User: The target is the bacterial small ribosomal subunit protein uS8.

Target sequence: MVQDTISDLFIRLKNASHARLERVEGIPYGKYQEEILKVLVREGYIKGYEIEEKEGKKYLSVQLKFGPGKQPVLNEVRLISVPSRRIYAKKNDIPKVMNGLGIAILTTSAGVLSDAEARQKGVGGQIICYVW

Starting binder: GEKEKEKKAFELYLILQRQLAAAKRQAKESKEFDKQLKKLMKKYFENYDDVTEELLENPEKMEKFVEDFEEIFGGGEEFELFKKYYKEWKKSQ

A model of the two together, with the target as the first chain:
């Protein structure tokens, strides 16, 4: 259930980015998805997101980001931990993605963080995905 | 070639975003770094919605910005990685 919603989030964002769409709307709201989007904003992978309410239900909309040559900033996502296989990294074993051009997103005791944020705070956690 | 220039510009774009994110994290934990980051951004940008793209389009401004940024936020492995991508981009100009 949670994994399906995270996979769906990234599929929507990735497909829209590759289609050069500036916005994705109508993503069903979830706290976990919002925390992932916050990391993407902080690391510069998306411009921002908004929470919209329609008929008492909450939805997310995401403003996508493009670099030089209209290249999608959010290019690829690789889900790492799945329900049947959880992958953890200790604080000293957090991987670099694409030699620093990409990021890892982790669930930690200090929240949902990027690899750089987890290293700075000195926490390890479960690796959700790589993004580049 | 032209494809190589575009690749280097995109790579610099990505790593510069990572550097700005790191600077913002330091600013949240230090009033001194917050003051310095705000002063730096005001020096180079009136409206900085497109900071990274603006710098890539103006190599002279980029060079001065990188010098000032290094004075405040330099001295780590991540900044040295940024400098490698910056040097490669400069060669392609």
């Amino acid at each position: 259930m949670v994994q399906d919603t995270i996979s769906d989030l990234f599929i929507r964002l990735k497909n829209a980015s590759h289609a050069r769409l500036e916005r994705v709307e109508g993503i069903p709201y979830g706290k976990y998805q919002e925390e992932i989007l916050k990391v993407l904003v902080r690391e510069g992978y998306i411009k921002g997101y908004e929470i919209e309410e329609k008929e008492g239900k909450k939805y997310l909309s995401v403003q996508l980001k493009f670099g030089p040559g209209k290249q999608p900033v959010l290019n690829e996502v690789r889900l790492i931990s799945v329900p049947s296989r959880r992958i953890y990294a200790k604080k000293n074993d957090i991987p670099k993605v694409m030699n620093g051009l990409g990021i890892a997103i982790l669930t930690t005791s200090a929240g949902v963080l990027s690899d750089a944020e987890a290293r700075q705070k000195g926490v390890g956690g479960q690796i959700i995905c790589y993004v580049w | 070639g032209e494809k190589e220039k575009e690749k280097k510009a995109f790579e610099l774009y990505l790593i510069l975003q990572r550097q700005l994110a790191a600077a913002k994290r330091q600013a949240k934990e230090s009033k001194e770094f917050d003051k310095q980051l705000k002063k730096l951004m005001k020096k180079y940008f009136e409206n900085y919605d497109d900071v990274t793209e603006e710098l890539l389009e103006n190599p002279e401004k980029m060079e001065k910005f990188v010098e000032d940024f290094e004075e405040i936020f330099g001295g780590g492995e991540e900044f040295e990685l940024f400098k490698k991508y910056y040097k490669e981009w400069k060669k392609s100009q």

All structures and binding effects here are predictions, not measurements, and may be mistaken.

The first trial edits the binder with Ala9Glu, Leu14Val and Leu81Asp. What happens?

Reply: In binder helix 1, Ala9 rests against target Pro68 and Leu14 against target Leu101. Leu81, in helix 5, grazes target Asn99 and Gly100. Predicted binding is improved. Glu9 and Val14 keep the same partners, while Asp81 forms a salt bridge with target Lys96. That charge pair may explain the gain, though no edit is tested alone. All three carry forward in the template, the best design so far.

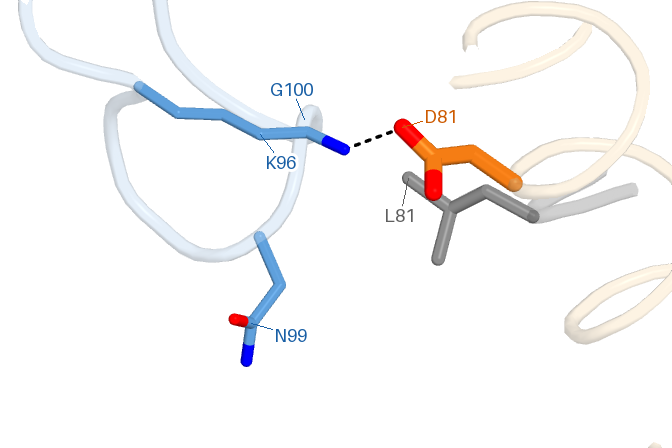
Leu81Asp near target Lys96, Asn99 and Gly100, with the old side chain gray, the new one orange and target residues blue. The close-ups each come from a single predicted structure, whose polar contacts are dashed; the description keeps to bonds found in a majority of the models.

User: What about Tyr85Gln?

Reply: Tyr85, in helix 5, lies against target Leu101. The edit is expected to hurt. Glutamine only brushes that leucine, which suggests that a broad aromatic ring covers this hydrophobic side chain better than a flexible amide does.

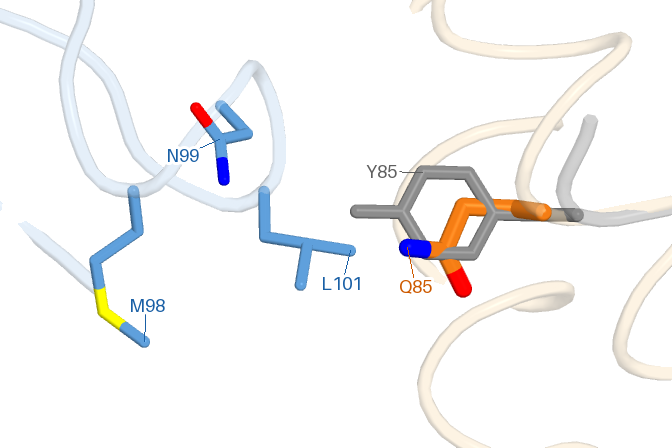
Tyr85Gln beside target Met98, Asn99 and Leu101.

User: How does Arg18Ala fare?

Reply: From helix 1, Arg18 makes salt bridges with target Glu43 and Asp115, hydrogen bonds to the target backbone at Gly100 and Gly102, and touches target Ile103. Predicted affinity is far lower, and no reliable bound arrangement emerges. Alanine has neither the charge nor the side-chain hydrogen bond donors, so the edit probably removes an anchor.

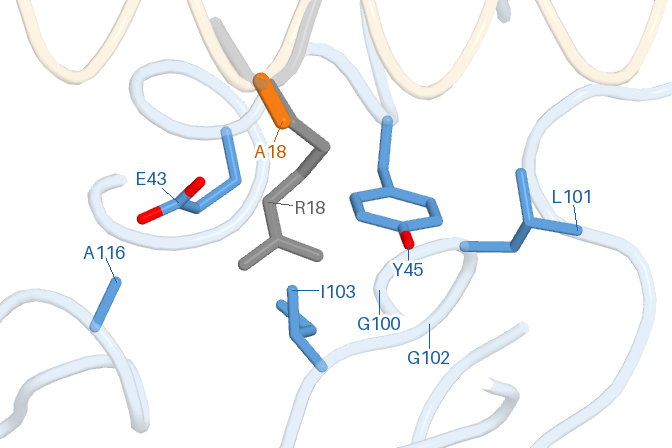
Arg18Ala among target Glu43, Tyr45, Gly100, Gly102 and Ile103.

User: And Gln26Ile, Glu29Lys and Glu78Tyr together?

Reply: In helix 1, Gln26 has no lasting target contact and Glu29 hydrogen bonds to target Gln120. Glu78, in helix 5, skims target Ala116. This is a poorer predicted binder. Ile26 and Lys29 only graze Gln120, while Tyr78 settles against target Lys96, Gly100 and Ala116. Binder Arg18 shifts its hydrogen bonds, and binder Tyr13 and Ile15 lose hydrophobic contacts, which may outweigh the ring's new packing.

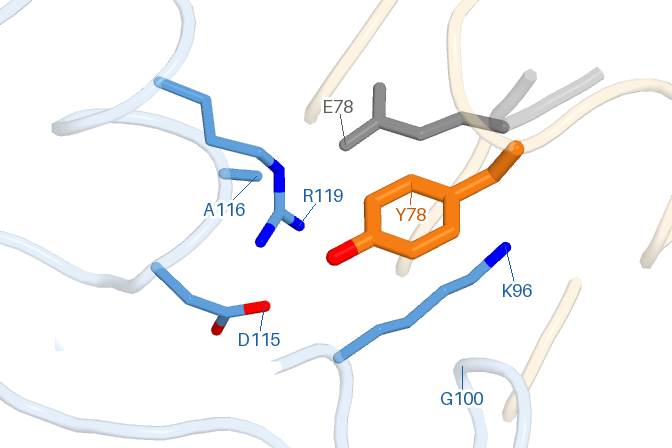
Glu78Tyr near target Lys96, Gly100, Ala116 and Arg119.

User: What does Arg25Gln do?

Reply: Arg25, in helix 1, pairs with target Glu43, lies against target Glu117 and hydrogen bonds to target Gln120. Predicted binding is sharply reduced. Gln25 makes just a glancing contact with target Arg42. Shorter and uncharged, it seems unable to engage this acidic patch.

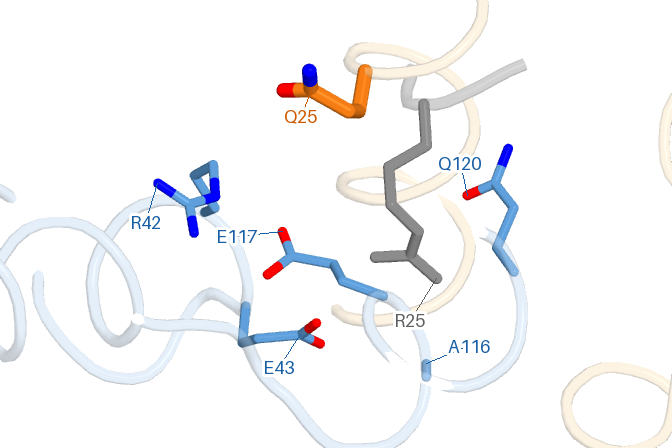
Gln replacing Arg25 near target Arg42, Glu43, Edu117 and Gln120.

User: What comes of Ala21Leu?

Reply: Ala21, in helix 1, sits against target Glu43. The edit is predicted to be beneficial and joins the template. Leu21 itself only brushes the target from Val41 to Gly44, but binder Gln17 gains packing and a backbone hydrogen bond at target Gly44, and binder Arg18 gains a hydrogen bond to target Tyr45 while losing one to Gly102. The benefit may therefore come from how the larger side chain seats the helix.

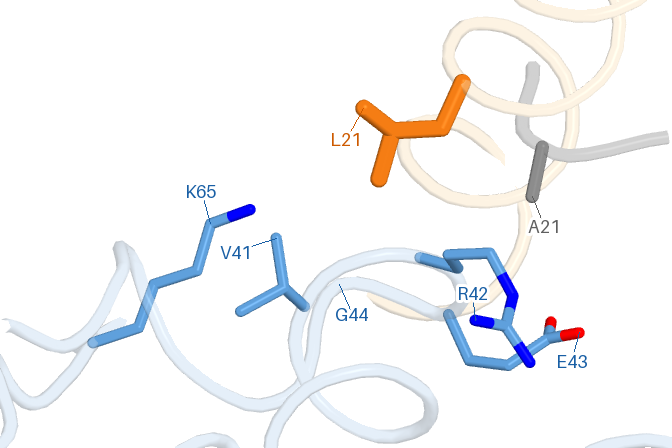
Ala21Leu beside target Val41, Arg42, Glu43 and Gly44.

User: On that template, what about Gln19Ala?

Reply: Gln19, in helix 1, has no persistent partner on the target. Predicted affinity is lower. Ala19 has no partner either, and contacts elsewhere are both gained and lost, so they offer no clear explanation.

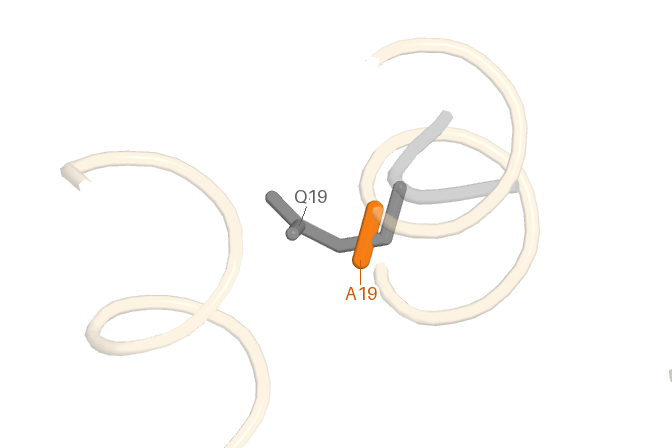
Gln19Ala, with no target residue close enough to draw.

User: How do Arg18Lys, Glu77Met and Tyr85Met work out?

Reply: Arg18 now bonds with the target's Glu43, Tyr45 and backbone at Gly100 and Leu101. In helix 5, Glu77 pairs with target Lys96, and Tyr85 meets target Leu101 and the Met98 backbone. The combination is predicted to be strongly deleterious, leaving the binder's placement uncertain. Lysine keeps the charge but lacks arginine's flat, branched array of donors. That may matter, although both methionines also remove polar groups.

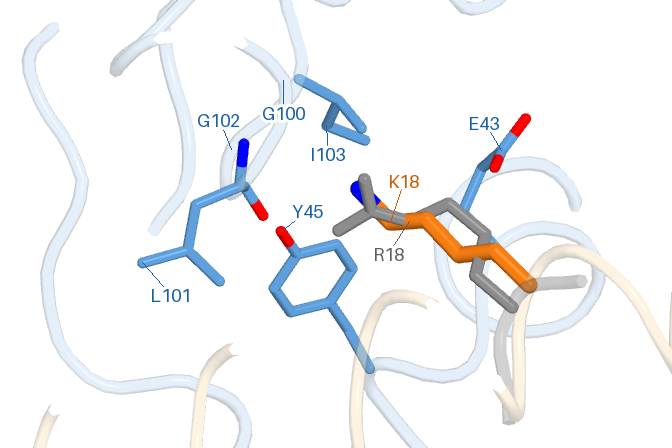
Arg18Lys among target Glu43, Tyr45, Gly100 and Leu101.

User: What about Ile15Thr, Arg25Gly and Glu53Ala?

Reply: Ile15, in helix 1, grazes target Gly100. Arg25 now lies along target Arg42 and hydrogen bonds to its backbone, while Glu53, in helix 3, has no stable target contact. This is a much poorer predicted binder. Thr15 touches the target only lightly, Gly25 and Ala53 hold no contacts, and binder Gln17 loses target Gly44. Glycine is a plausible cause, since it removes a side chain and tends to loosen helices, but it is not isolated here.

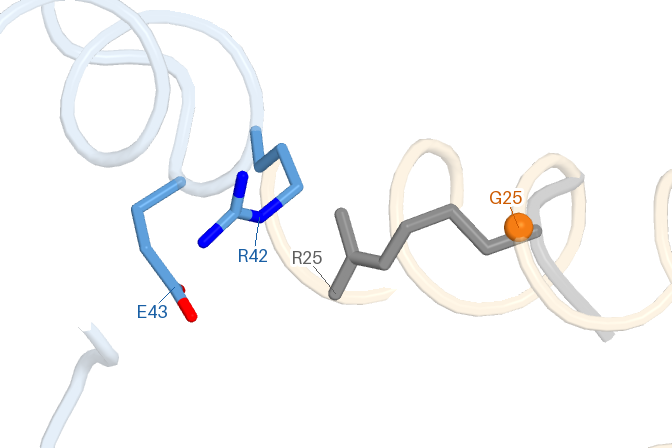
Arg25Gly near target Arg42 and Glu43.

User: And Phe10Tyr, Glu11Ala and Leu21Met?

Reply: Along helix 1, Phe10 rests on target Gly67 and Gln71, Glu11 meets target Leu101, and Leu21 skims target Val41 to Gly44. Predicted binding is greatly reduced. Tyr10 trades Gly67 for target Pro72, bonding to its backbone, Ala11 still meets Leu101, and Met21 leans on target Arg42. Binder Val14 loses Leu101 and binder Gln17 loses Gly44, so the new contacts may come at the expense of the helix's overall fit.

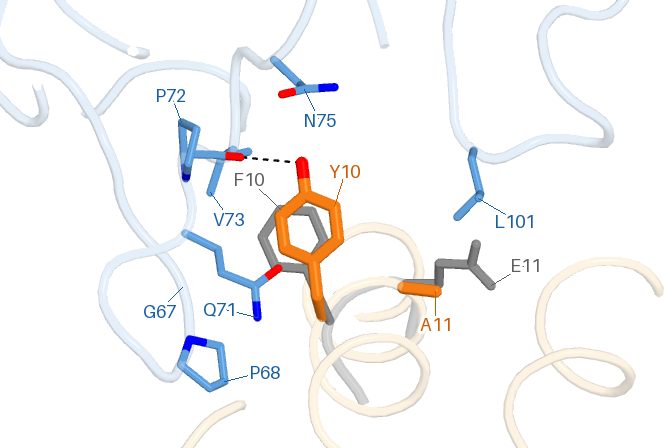
Phe10Tyr and Glu11Ala near target Gly67, Gln71, Pro72 and Leu101.

User: What does Phe10Glu do alone?

Reply: The Phe10 ring covers target Gly67 and Gln71. The edit is expected to hurt badly, and no dependable complex is predicted. Glycine leaves its backbone open to a flat ring, and a charged carboxylate that prefers water is probably a poor substitute.

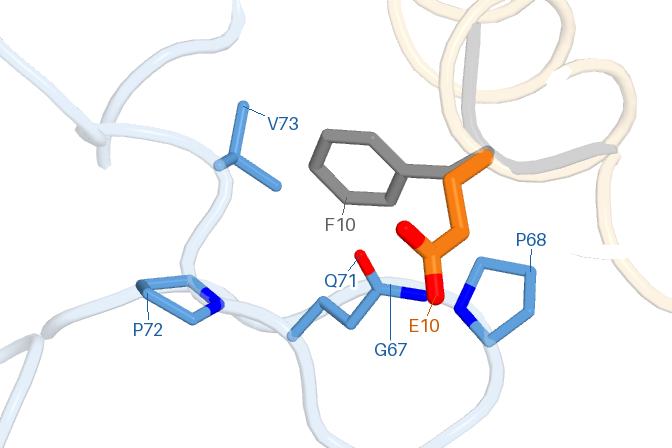
Phe10Glu beside target Gly67, Pro68 and Gln71.

User: How about Glu9Tyr, Arg18Ile and Arg25Trp?

Reply: Glu9 touches target Pro68, Arg18 holds the polar network around target Glu43, and Arg25 engages target Arg42. Predicted affinity is much lower, with no trustworthy placement to read contacts from. Isoleucine cannot make Arg18's bonds, which fits the Arg18Ala result, though the two bulky aromatics may contribute.

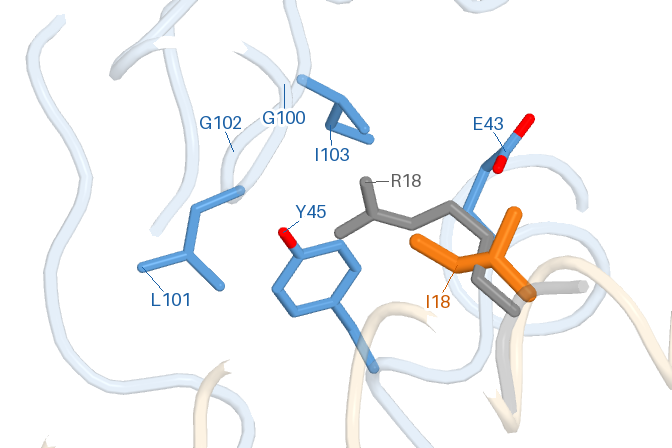
Arg18Ile among target Glu43, Tyr45, Gly100 and Leu101.

User: What happens with Glu9Ala, Val14Leu and Asp81Glu?

Reply: Glu9 meets target Pro68, Val14 meets target Leu101, and Asp81 lies against target Gly100 while pairing with target Lys96. Together the edits are predicted to be highly deleterious. Ala9 loses its contact, Leu14 moves to target Val73, and Glu81 keeps the salt bridge but loses Gly100. Binder Arg18 also loses its salt bridge to target Glu43 and its bond to Tyr45. A charge pair at position 81 apparently isn't enough when the fit changes elsewhere.

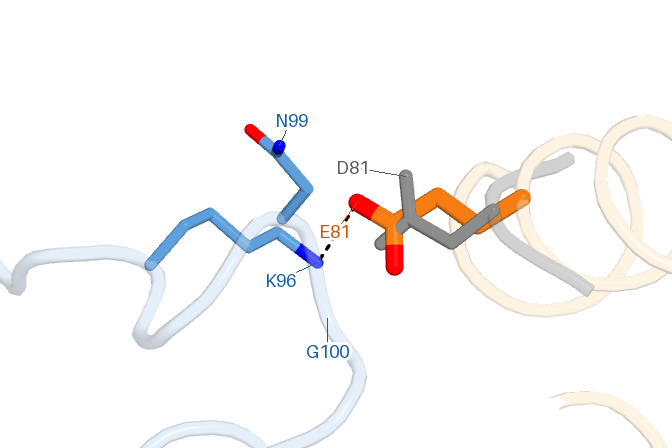
Asp81Glu near target Lys96, Asn99 and Gly100.

User: And Tyr13Leu?

Reply: Tyr13, in helix 1, lies over target Gly67 and Pro68. Predicted binding is severely reduced, and the binder has no well-defined position. Aromatic rings often stack well on proline, so leucine may supply hydrophobicity without the shape this surface needs.

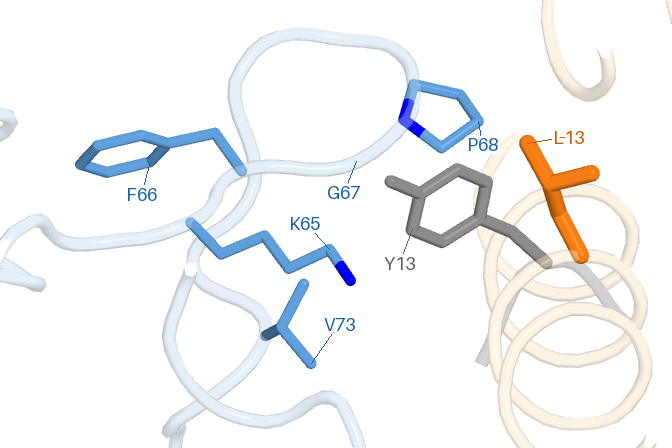
Tyr13Leu beside target Gly67, Pro68 and Val73.

User: What is the effect of Ile15Ala?

Reply: Ile15 makes only light contact with target Gly100. The variant is a far poorer predicted binder. Ala15 grazes target Leu101, while binder Gln17 loses target Gly44 and binder Arg18 loses target Tyr45. The direct contacts don't explain so large an effect, but isoleucine's bulk may help position its neighbors.

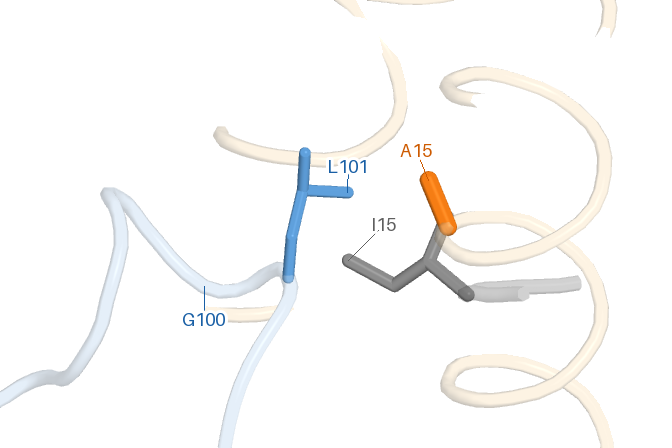
Ile15Ala near target Gly100 and Leu101.

User: How does Tyr13Ala fare?

Reply: Tyr13 again starts on target Gly67 and Pro68. This edit is expected to hurt greatly, and the bound arrangement becomes uncertain. With neither leucine nor alanine standing in, the tyrosine ring looks important, although its hydroxyl is not tested separately.

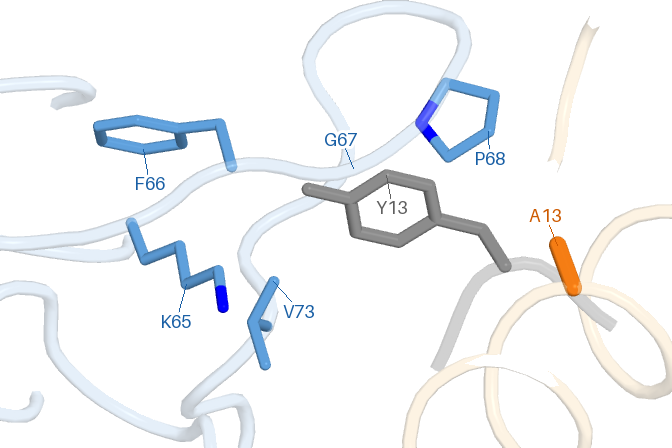
Tyr13Ala beside target Gly67, Pro68 and Val73.

User: What about Glu6Leu, Ile15His and Arg25Tyr?

Reply: In helix 1, Glu6 brushes target Gln71, Ile15 brushes target Gly100, and Arg25 bonds to the backbone of target Arg42. Predicted affinity is far lower, and no convincing complex emerges. Other replacements of Arg25 also fare poorly, making its loss a reasonable suspect, but the three effects can't be separated.

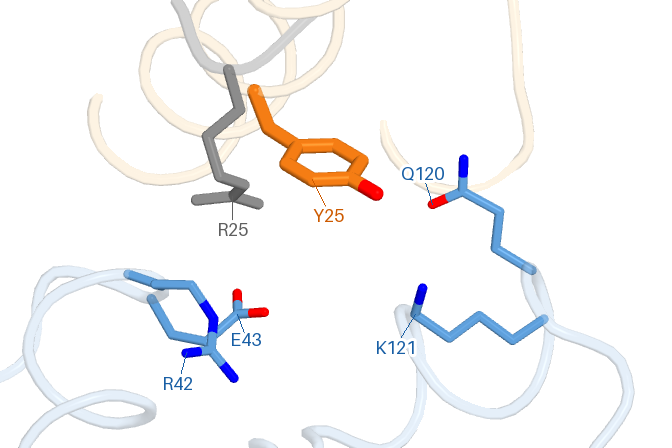
Arg25Tyr near target Arg42, Glu43 and Gln120.

User: And Ile15Val, Gln17Asp and Gln26Met?

Reply: Ile15 skims target Gly100, Gln17 hydrogen bonds to target Lys65 and the Gly44 backbone, and Gln26 has no regular partner. Predicted binding is essentially unchanged, so the template stays. Val15 nestles against target Leu101, Asp17 gives up Gly44 but forms a salt bridge with Lys65, and Met26 remains free. Gains and losses may cancel.

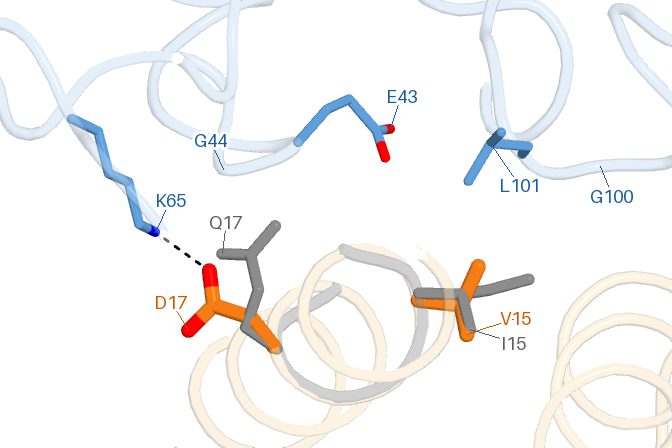
Gln17Asp and Ile15Val near target Gly44, Lys65, Gly100 and Leu101.

User: Which design is best overall, and what does this target want?

Reply: The best carries Ala9Glu, Leu14Val, Ala21Leu and Leu81Asp. It is a far better predicted binder than the start, with a confidently modelled interface.

Final binder: GEKEKEKKEFELYVILQRQLLAAKRQAKESKEFDKQLKKLMKKYFENYDDVTEELLENPEKMEKFVEDFEEIFGGGEEFEDFKKYYKEWKKSQ

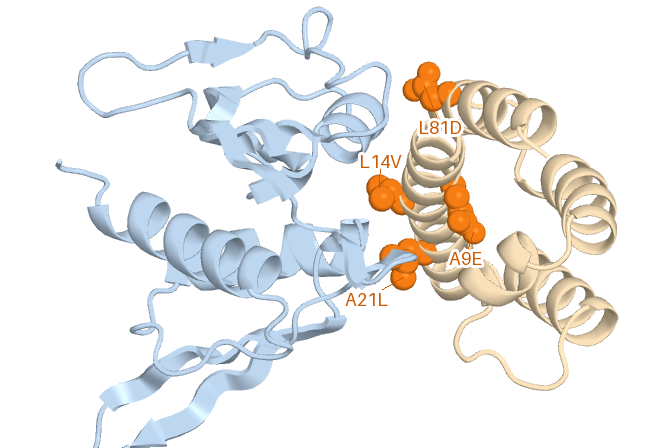
The final complex, with the target pale blue, the binder pale orange and side chains that differ from the start as orange spheres.

The predictions favor a helix 1 with aromatic rings at Phe10 and Tyr13, covering the target around Gly67 and Pro68. They favor arginine at binder position 18, to engage target Glu43, Tyr45 and the loop backbone near Gly100, and at position 25, beside target Arg42. Leucine is preferred to alanine at binder position 21, and a polar residue at 17 suits target Lys65.

Target Leu101 is best covered by binder Val14 and Tyr85 among the designs tried, with a branched hydrophobic residue nearby at binder position 15. On helix 5, acidic Glu77 and Asp81 complement target Lys96, and Glu78 complements target Arg119, though these positions and Val14 change only in combinations.

The predictions argue against replacing either arginine, removing the rings at binder positions 10, 13 or 85, or trimming binder Ile15 or Gln19 to alanine simply because they make little contact.